Target, an orphan protein from Gammaproteobacteria: MTHDLPLPLYKKLTVTFRVEPGCLGPDGIEHIEGFCKFAKKEVARLDSDFVRWVITPRYDKTLLETEYKTNNKRLDHDKAEKYLRVFGKELDDFEEHLQDKLSLLIDQYLGR

Starting design, a 92-residue minibinder: SLQDGLIKFNQGLSSFAENDPAEFYRLVKENAKDVKAFEDSLEKYFLDIQAYAKEKGNKELGRTARETRLNVLMVFIAALSPEFQAEVDALQ

In silico complex, binder last:
Amino acid sequence: MTHDLPLPLYKKLTVTFRVEPGCLGPDGIEHIEGFCKFAKKEVARLDSDFVRWVITPRYDKTLLETEYKTNNKRLDHDKAEKYLRVFGKELDDFEEHLQDKLSLLIDQYLGR
Amino acid sequence: SLQDGLIKFNQGLSSFAENDPAEFYRLVKENAKDVKAFEDSLEKYFLDIQAYAKEKGNKELGRTARETRLNVLMVFIAALSPEFQAEVDALQ
Repeated sequence: MTHDLPLPLYKKLTVTFRVEPGCLGPDGIEHIEGFCKFAKKEVARLDSDFVRWVITPRYDKTLLETEYKTNNKRLDHDKAEKYLRVFGKELDDFEEHLQDKLSLLIDQYLGR
Repeated sequence: SLQDGLIKFNQGLSSFAENDPAEFYRLVKENAKDVKAFEDSLEKYFLDIQAYAKEKGNKELGRTARETRLNVLMVFIAALSPEFQAEVDALQ
């Protein structure tokens, strides 16, 4: 079962999640870079057999909150859904779980 | 056997995924009426093998079918990428 895991890097799903500074409160812009570094470390081992995480500030609201890549190629919704289903994940649930985790990490980072 | 057939199929796909996904896409475009439909039918075919493997408790077949689904997807992702299409156009 697992001898094909972990996947080589070029096959892994790179999941980029962009965090709004406002999520960190009125001083969010001052904390956002530190938070993203903290959050990346905290999620690094999650699904790491097939996922590579990138957590980064969302300074430009025209950028999507979530972006999926593999082999440095951006995936549309259909391809991201198919990729995650290979590993038994549903895209909507995957995104919801990630958002829930990041909300908990925000509270942890802010001491709440 | 079905397992042996999947191993051979994955060996061929690995060649395309790593070396020449543009040639794969060209062949599909020349021989398939609808590339998206062909992609979806390949995915369904290997999903069905995976489901069969689960019903039979055949973990090795199930693992190989999952690997095949991923490799098929990777080839289509690479072959449909704008960057790759630009490279192919530049060579012609």

The site combined the target's N-terminal segment with the stretch from Thr70 to Phe87. Binder helix 4 lay against a largely nonpolar surface that included target Leu7, Tyr83, Val86 and Phe87, while helix 3 faced target Asp78, Lys79 and Lys82. All structures and effects on binding were computed with a model rather than measured. Substitutions were made in the current lead, initially the starting binder.

## Design 1

Leucine 73 to proline was combined with isoleucine 77 to glutamine in helix 4. Leu73 had touched target Lys79, Lys82 and Tyr83, and Ile77 target Thr70, Lys73, Leu75 and Lys79. The design was predicted to bind far worse and was dropped. It could not be placed reliably on the target. Proline may have disrupted the helix and glutamine the nonpolar packing, but their effects were not separated.

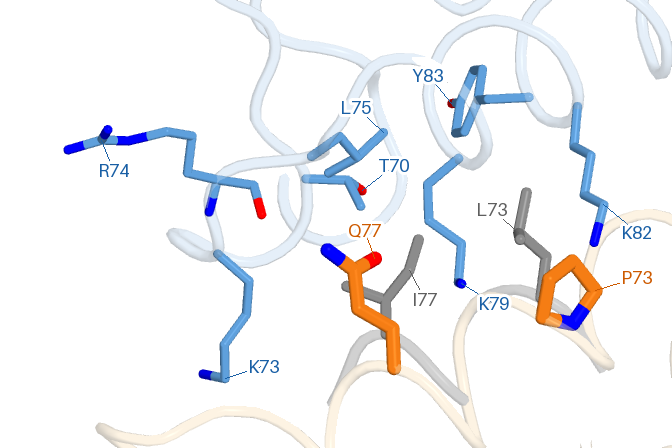
Leucine 73 to proline and isoleucine 77 to glutamine (old gray, new orange), overlaid on the earlier pose, with target Thr70, Lys73, Leu75, Lys79, Lys82 and Tyr83 in blue. The close-ups each come from a single predicted structure, whose polar contacts are dashed; the text counts only contacts that most of the models share.

## Design 2

Methionine 74 to tryptophan enlarged a helix 4 residue that rested against target Lys11 and Thr70. This poorer predicted binder was not kept. Tryptophan met target Tyr10, Lys11 and Asn71, but binder Asn71 lost its hydrogen bond to target Lys11, and binder Arg66 its salt bridge to target Asp4. The rigid ring probably fitted less easily than flexible methionine.

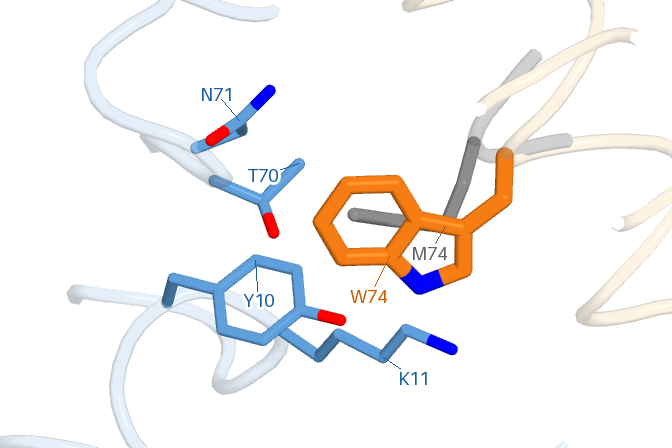
Methionine 74 to tryptophan, with target Tyr10, Lys11, Thr70 and Asn71.

## Design 3

Glutamate 18 to isoleucine replaced a helix 1 residue that only grazed target Tyr10. Predicted binding was essentially unchanged, and glutamate stayed. Both Ile18 and binder Met74 now lay against that tyrosine, suggesting that extra nonpolar contact there offered little.

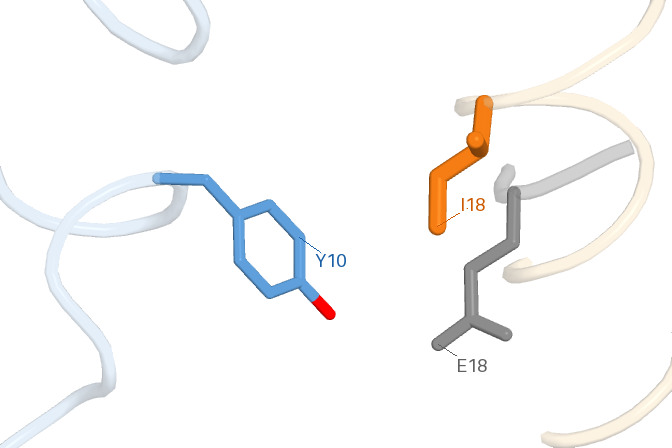
Glutamate 18 to isoleucine, with target Tyr10.

## Design 4

Glutamate 39 to isoleucine removed a helix 3 charge that paired with target Lys79 and Lys82 and lay near target Asp78. The design was predicted to bind much worse and was discarded. Isoleucine made no lasting contact, and the binder shifted, bringing its Leu80 and Pro82 against target Lys79 and Arg74. The glutamate's salt bridges had probably helped hold the binder in register.

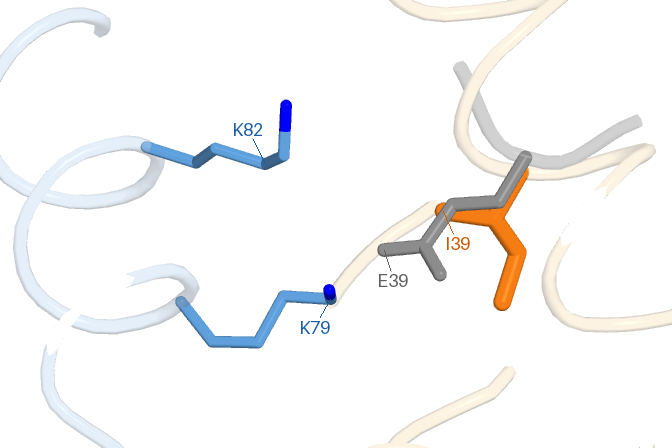
Glutamate 39 to isoleucine, with target Lys79 and Lys82.

## Design 5

Methionine 74 to asparagine put a short, polar side chain where methionine had met target Lys11 and Thr70. The result was a poorer predicted binder, so methionine remained. Asparagine did not engage the target consistently, and the pose moved, breaking the same polar links as in design 2. The position appeared to need methionine's nonpolar reach.

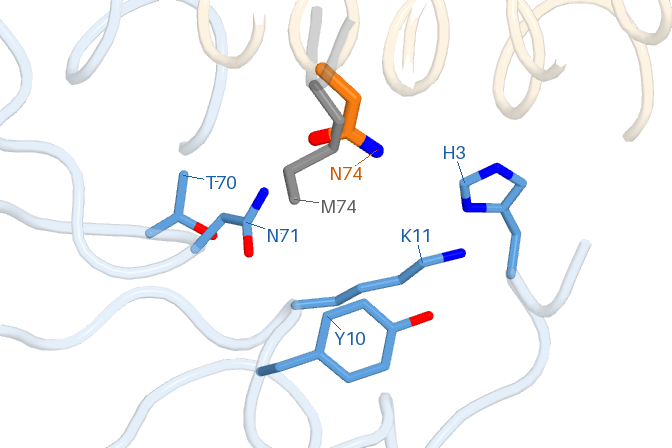
Methionine 74 to asparagine, with target His3, Tyr10, Lys11, Thr70 and Asn71.

## Design 6

Glutamate 43 to aspartate shortened a helix 3 residue that lay along target Lys82 and formed a salt bridge with it. The design was predicted to bind better and became the current lead. Asp43 had no persistent target contact, and binder Glu39 was no longer close to target Asp78. Reduced repulsion may have contributed, although the contacts did not clearly explain the gain.

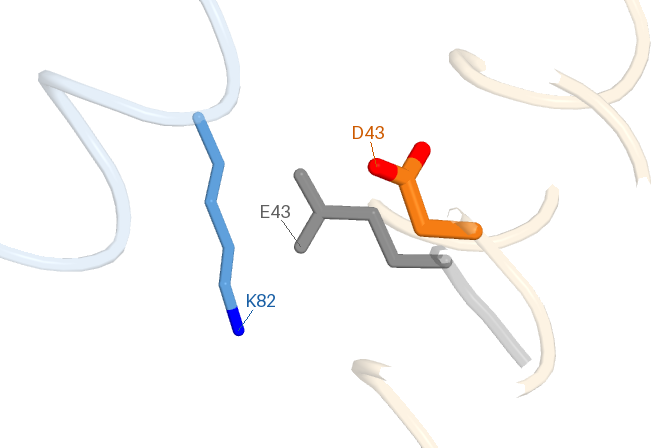
Glutamate 43 to aspartate, with target Lys82.

## Design 7

Arginine 66 to glutamine altered a helix 4 residue that, in the current lead, paired with target Asp4 and touched target Leu5, Val86 and Phe87. The design was predicted to bind about as well and was not adopted. Glutamine instead hydrogen-bonded to the backbone of target Val86, so the salt bridge seemed replaceable.

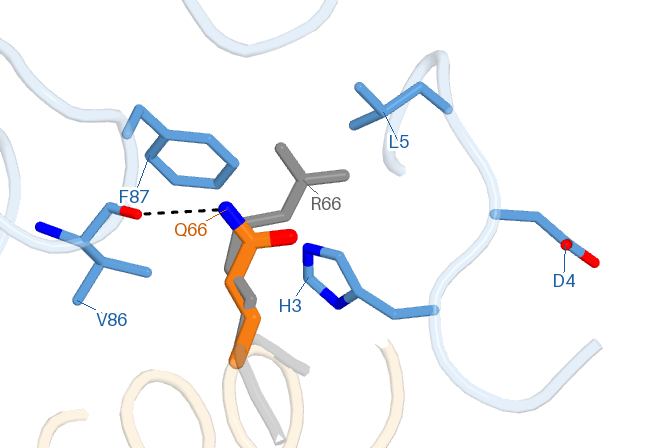
Arginine 66 to glutamine, with target His3, Asp4, Leu5, Val86 and Phe87.

## Design 8

Arginine 69 to valine accompanied methionine 74 to glutamine in helix 4. The arginine had contacted target Val86, and the methionine target Lys11 and Thr70. This was a much poorer predicted binder, and neither substitution was retained. Valine still touched target Val86, while glutamine exchanged packing for a hydrogen bond to target Thr70. Binder Glu39 and Asp40 also neared target Asp78. Lost packing and added repulsion were plausible causes, but neither substitution could be singled out.

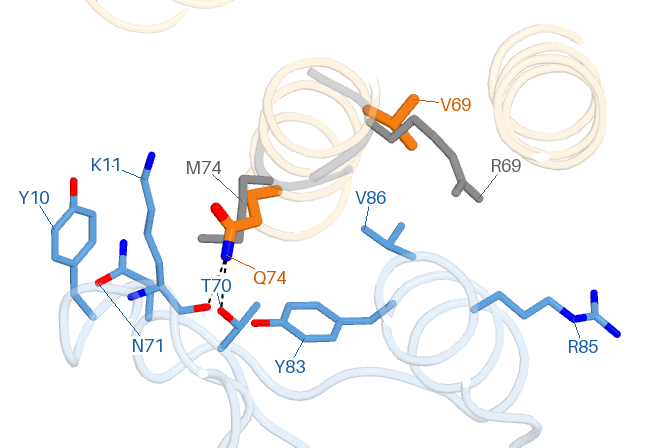
Arginine 69 to valine and methionine 74 to glutamine, with target residues including Lys11, Thr70, Arg85 and Val86.

## Design 9

Arginine 69 to glutamine neutralized the side chain lying against target Val86. The design was predicted to bind worse and was set aside. Glutamine kept that contact, but binder Glu39 lost its salt bridge to target Lys82, and binder Asp40 and Glu67 approached target Asp78 and Asp4, respectively. Arginine may therefore have helped balance the surrounding charges.

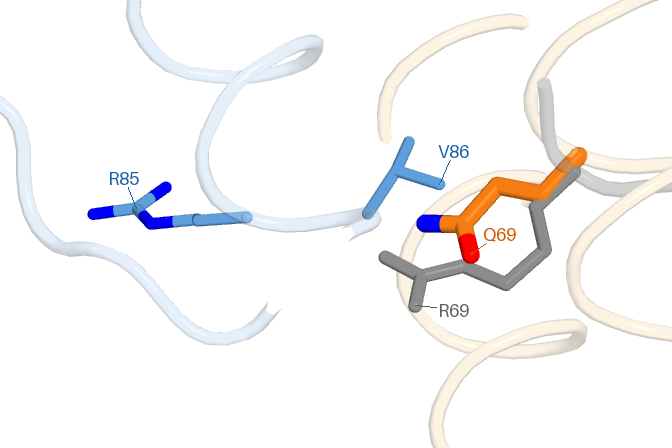
Arginine 69 to glutamine, with target Arg85 and Val86.

## Design 10

Aspartate 40 to glutamine replaced a helix 3 acid paired with target Lys82. Predicted binding hardly changed, and the current lead stood. Glutamine only brushed the lysine, and binder Lys36 lost both its salt bridge to target Asp78 and its proximity to target Lys82. These attractions may have been minor, or their loss offset by reduced repulsion.

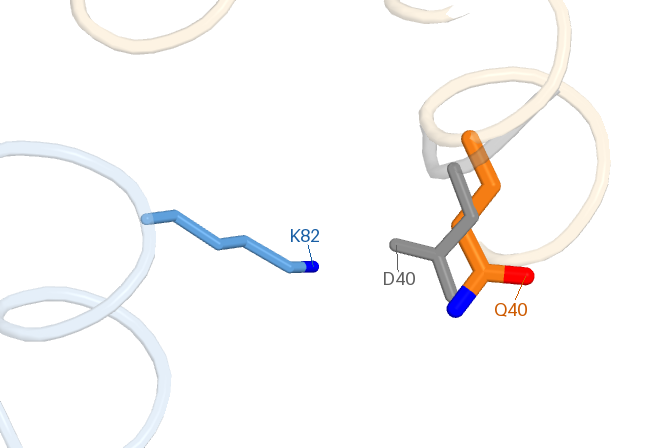
Aspartate 40 to glutamine, with target Lys82.

## Design 11

Arginine 66 to tyrosine introduced a ring where arginine had engaged target Asp4, Leu5, Val86 and Phe87. The design was predicted to bind far worse and was dropped. Tyrosine touched target Thr2, His3 and Val86 and made backbone-mediated hydrogen bonds, while binder Glu39 and Asp40 drew near target Asp78. Because glutamine had been tolerated here, the ring's bulk was a likelier cause than the missing salt bridge.

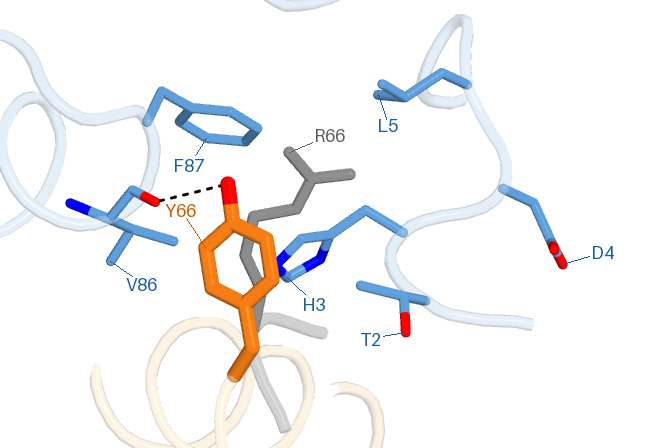
Arginine 66 to tyrosine, with target Thr2, His3, Asp4, Leu5, Val86 and Phe87.

## Design 12

Isoleucine 77 to phenylalanine enlarged the side chain seated among target Thr70, Lys73, Leu75 and Lys79. The result was a much poorer predicted binder and was not kept. The ring reached target Tyr83, but binder Leu73 lost contact with target Lys79 and Tyr83, and binder Glu39 no longer paired with that lysine. Phenylalanine apparently gained its contact at its neighbors' expense.

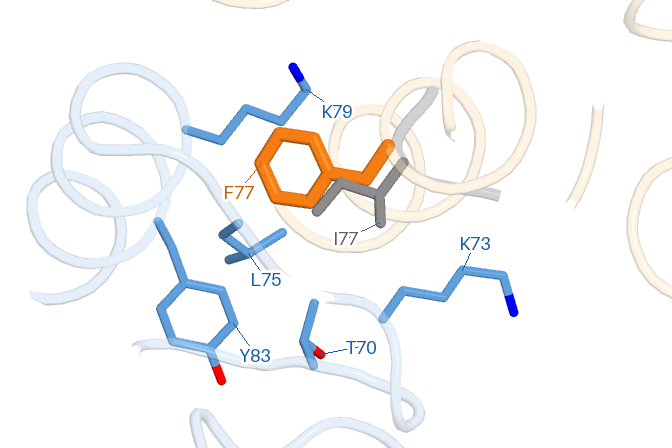
Isoleucine 77 to phenylalanine, with target Thr70, Lys73, Leu75, Lys79 and Tyr83.

## Design 13

Glutamate 39 to asparagine exchanged the acid bridging target Lys79 and Lys82 for a shorter, neutral amide. The design was predicted to bind far worse, and glutamate was retained. Asparagine made only marginal contact with target Lys82. With no other contacts changing, the result suggested that polarity could not replace glutamate's charge and reach.

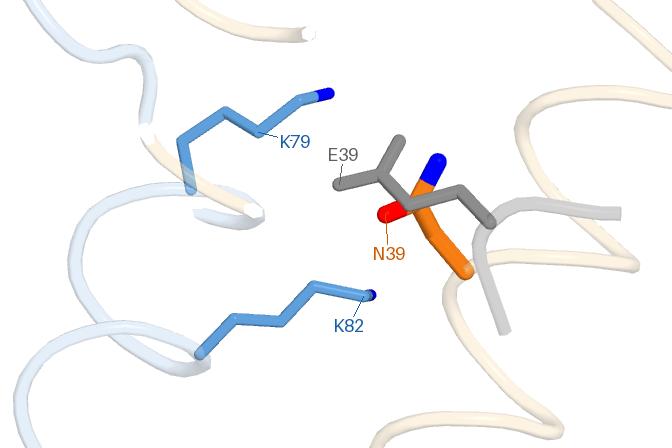
Glutamate 39 to asparagine, with target Lys79 and Lys82.

## Design 14

Serine 81 to tryptophan changed a loop residue adjoining target Lys73. This was a comparable predicted binder, and serine stayed. Tryptophan extended the contact to target Arg74, so this edge of the site seemed to accept bulk without rewarding it.

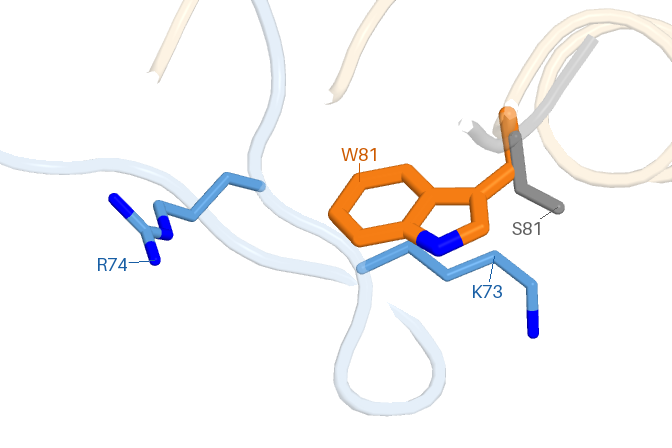
Serine 81 to tryptophan, with target Lys73 and Arg74.

## Design 15

Leucine 70 to isoleucine was paired with leucine 73 to valine. In helix 4, Leu70 had contacted target Leu7, Tyr83 and Phe87, and Leu73 target Lys79, Lys82 and Tyr83. The design was predicted to bind much worse and was discarded. Ile70 traded target Leu7 for Val86, Val73 fell short of target Lys79, and binder Ile77 lost target Lys73. Beta-branched side chains may have suited both helix and surface less well, although neither substitution was tested alone.

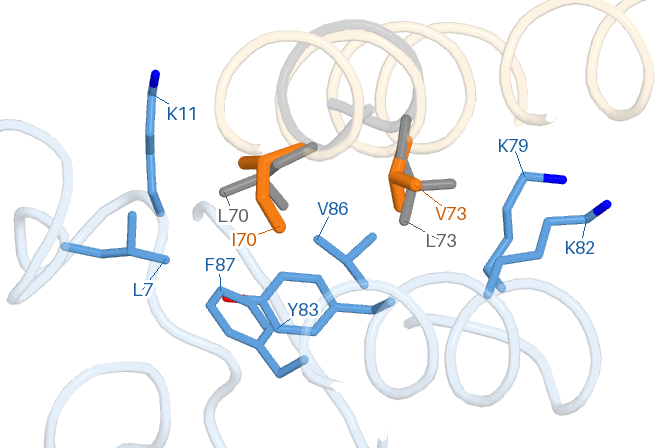
Leucine 70 to isoleucine and leucine 73 to valine, with target residues including Leu7, Lys79, Lys82, Tyr83, Val86 and Phe87.

## Design 16

Asparagine 10 to leucine in helix 1 was combined with alanine 22 to leucine in helix 2. Neither original residue had consistently touched the target. The design was a better predicted binder and became the current lead. The leucines also lacked stable target contacts, but binder Glu18 gained a hydrogen bond to target Tyr10 and a salt bridge to target Lys11. Meanwhile, binder Glu39 again neared target Asp78, and binder Leu73 left target Lys79. Either leucine, or both, may have repositioned helix 1 through internal packing.

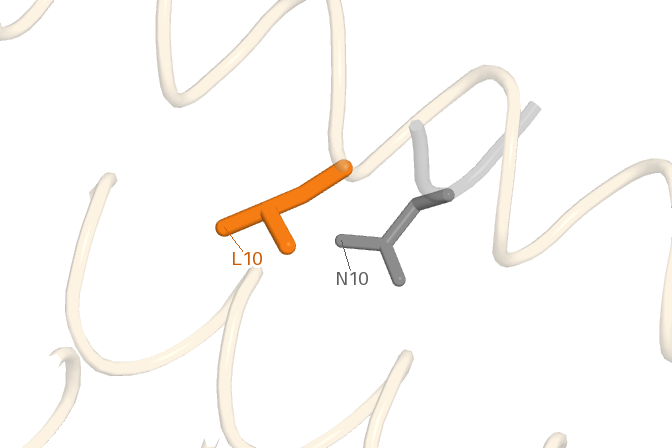
Asparagine 10 to leucine, with the old binder overlaid on the new pose and no target residue near enough to draw.

## Design 17

Glutamate 39 to tryptophan placed a large ring where the acid had paired with target Lys79 and Lys82, close to target Asp78. The design was predicted to bind far worse and was dropped. No dependable arrangement of the complex emerged. As with isoleucine and asparagine, loss of the salt bridges was the likely cause, perhaps compounded by crowding.

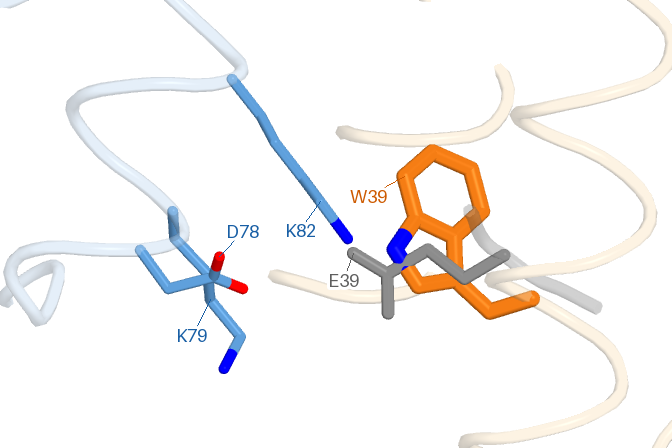
Glutamate 39 to tryptophan, with target Asp78, Lys79 and Lys82.

## Design 18

Leucine 70 to glutamine introduced an amide where leucine had nestled against target Leu7, Tyr83 and Phe87. This much poorer predicted binder was not retained. Its position on the target was uncertain, but this nonpolar patch probably offered too little hydrogen bonding to repay burying an amide.

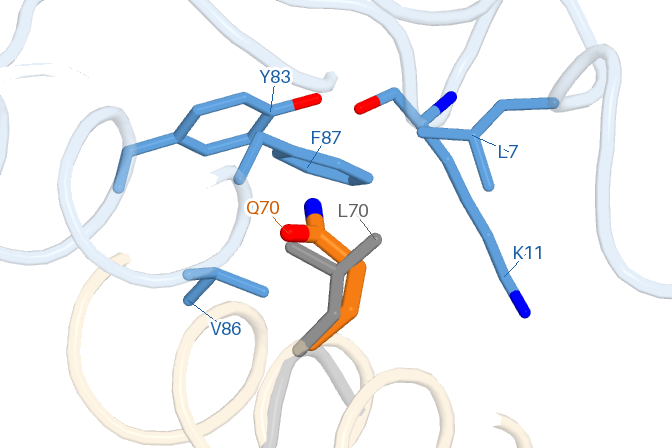
Leucine 70 to glutamine, overlaid on the earlier pose, with target Leu7, Lys11, Tyr83, Val86 and Phe87.

## Final design and target preferences

Design 16 was the best overall and was predicted to bind far better than the start. It carried asparagine 10 to leucine, alanine 22 to leucine and glutamate 43 to aspartate. Its confidently modelled interface also included hydrogen bonds from binder Arg63 and Arg69 to the backbones of target Met1 and Arg85, respectively.

Final sequence: SLQDGLIKFLQGLSSFAENDPLEFYRLVKENAKDVKAFEDSLDKYFLDIQAYAKEKGNKELGRTARETRLNVLMVFIAALSPEFQAEVDALQ

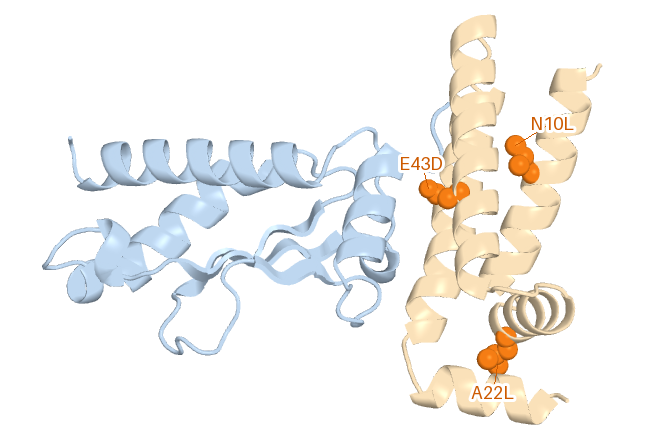
The final complex, with the target pale blue, the binder pale orange and side chains differing from the start as orange spheres.

The predictions favored glutamate at binder position 39, bridging target Lys79 and Lys82, beside a closely fitted, nonaromatic hydrophobic face on helix 4. That face placed Leu70 against target Leu7, Tyr83 and Phe87, Met74 against target Lys11, and Ile77 against target Thr70, Leu75 and Lys79. Binder Leu73 completed it, although it was changed only in combination. Arginine was preferred to glutamine at binder position 69, whereas positions 18, 40, 66 and 81 each tolerated a replacement.

Both gains came from new side chains without lasting target contact, so the predictions favored preserving the central contacts and adjusting their surroundings. They argued against neutral residues at binder position 39, polar ones at 70 or 74, and aromatic rings at 66, 74 or 77, even where a ring made new contacts.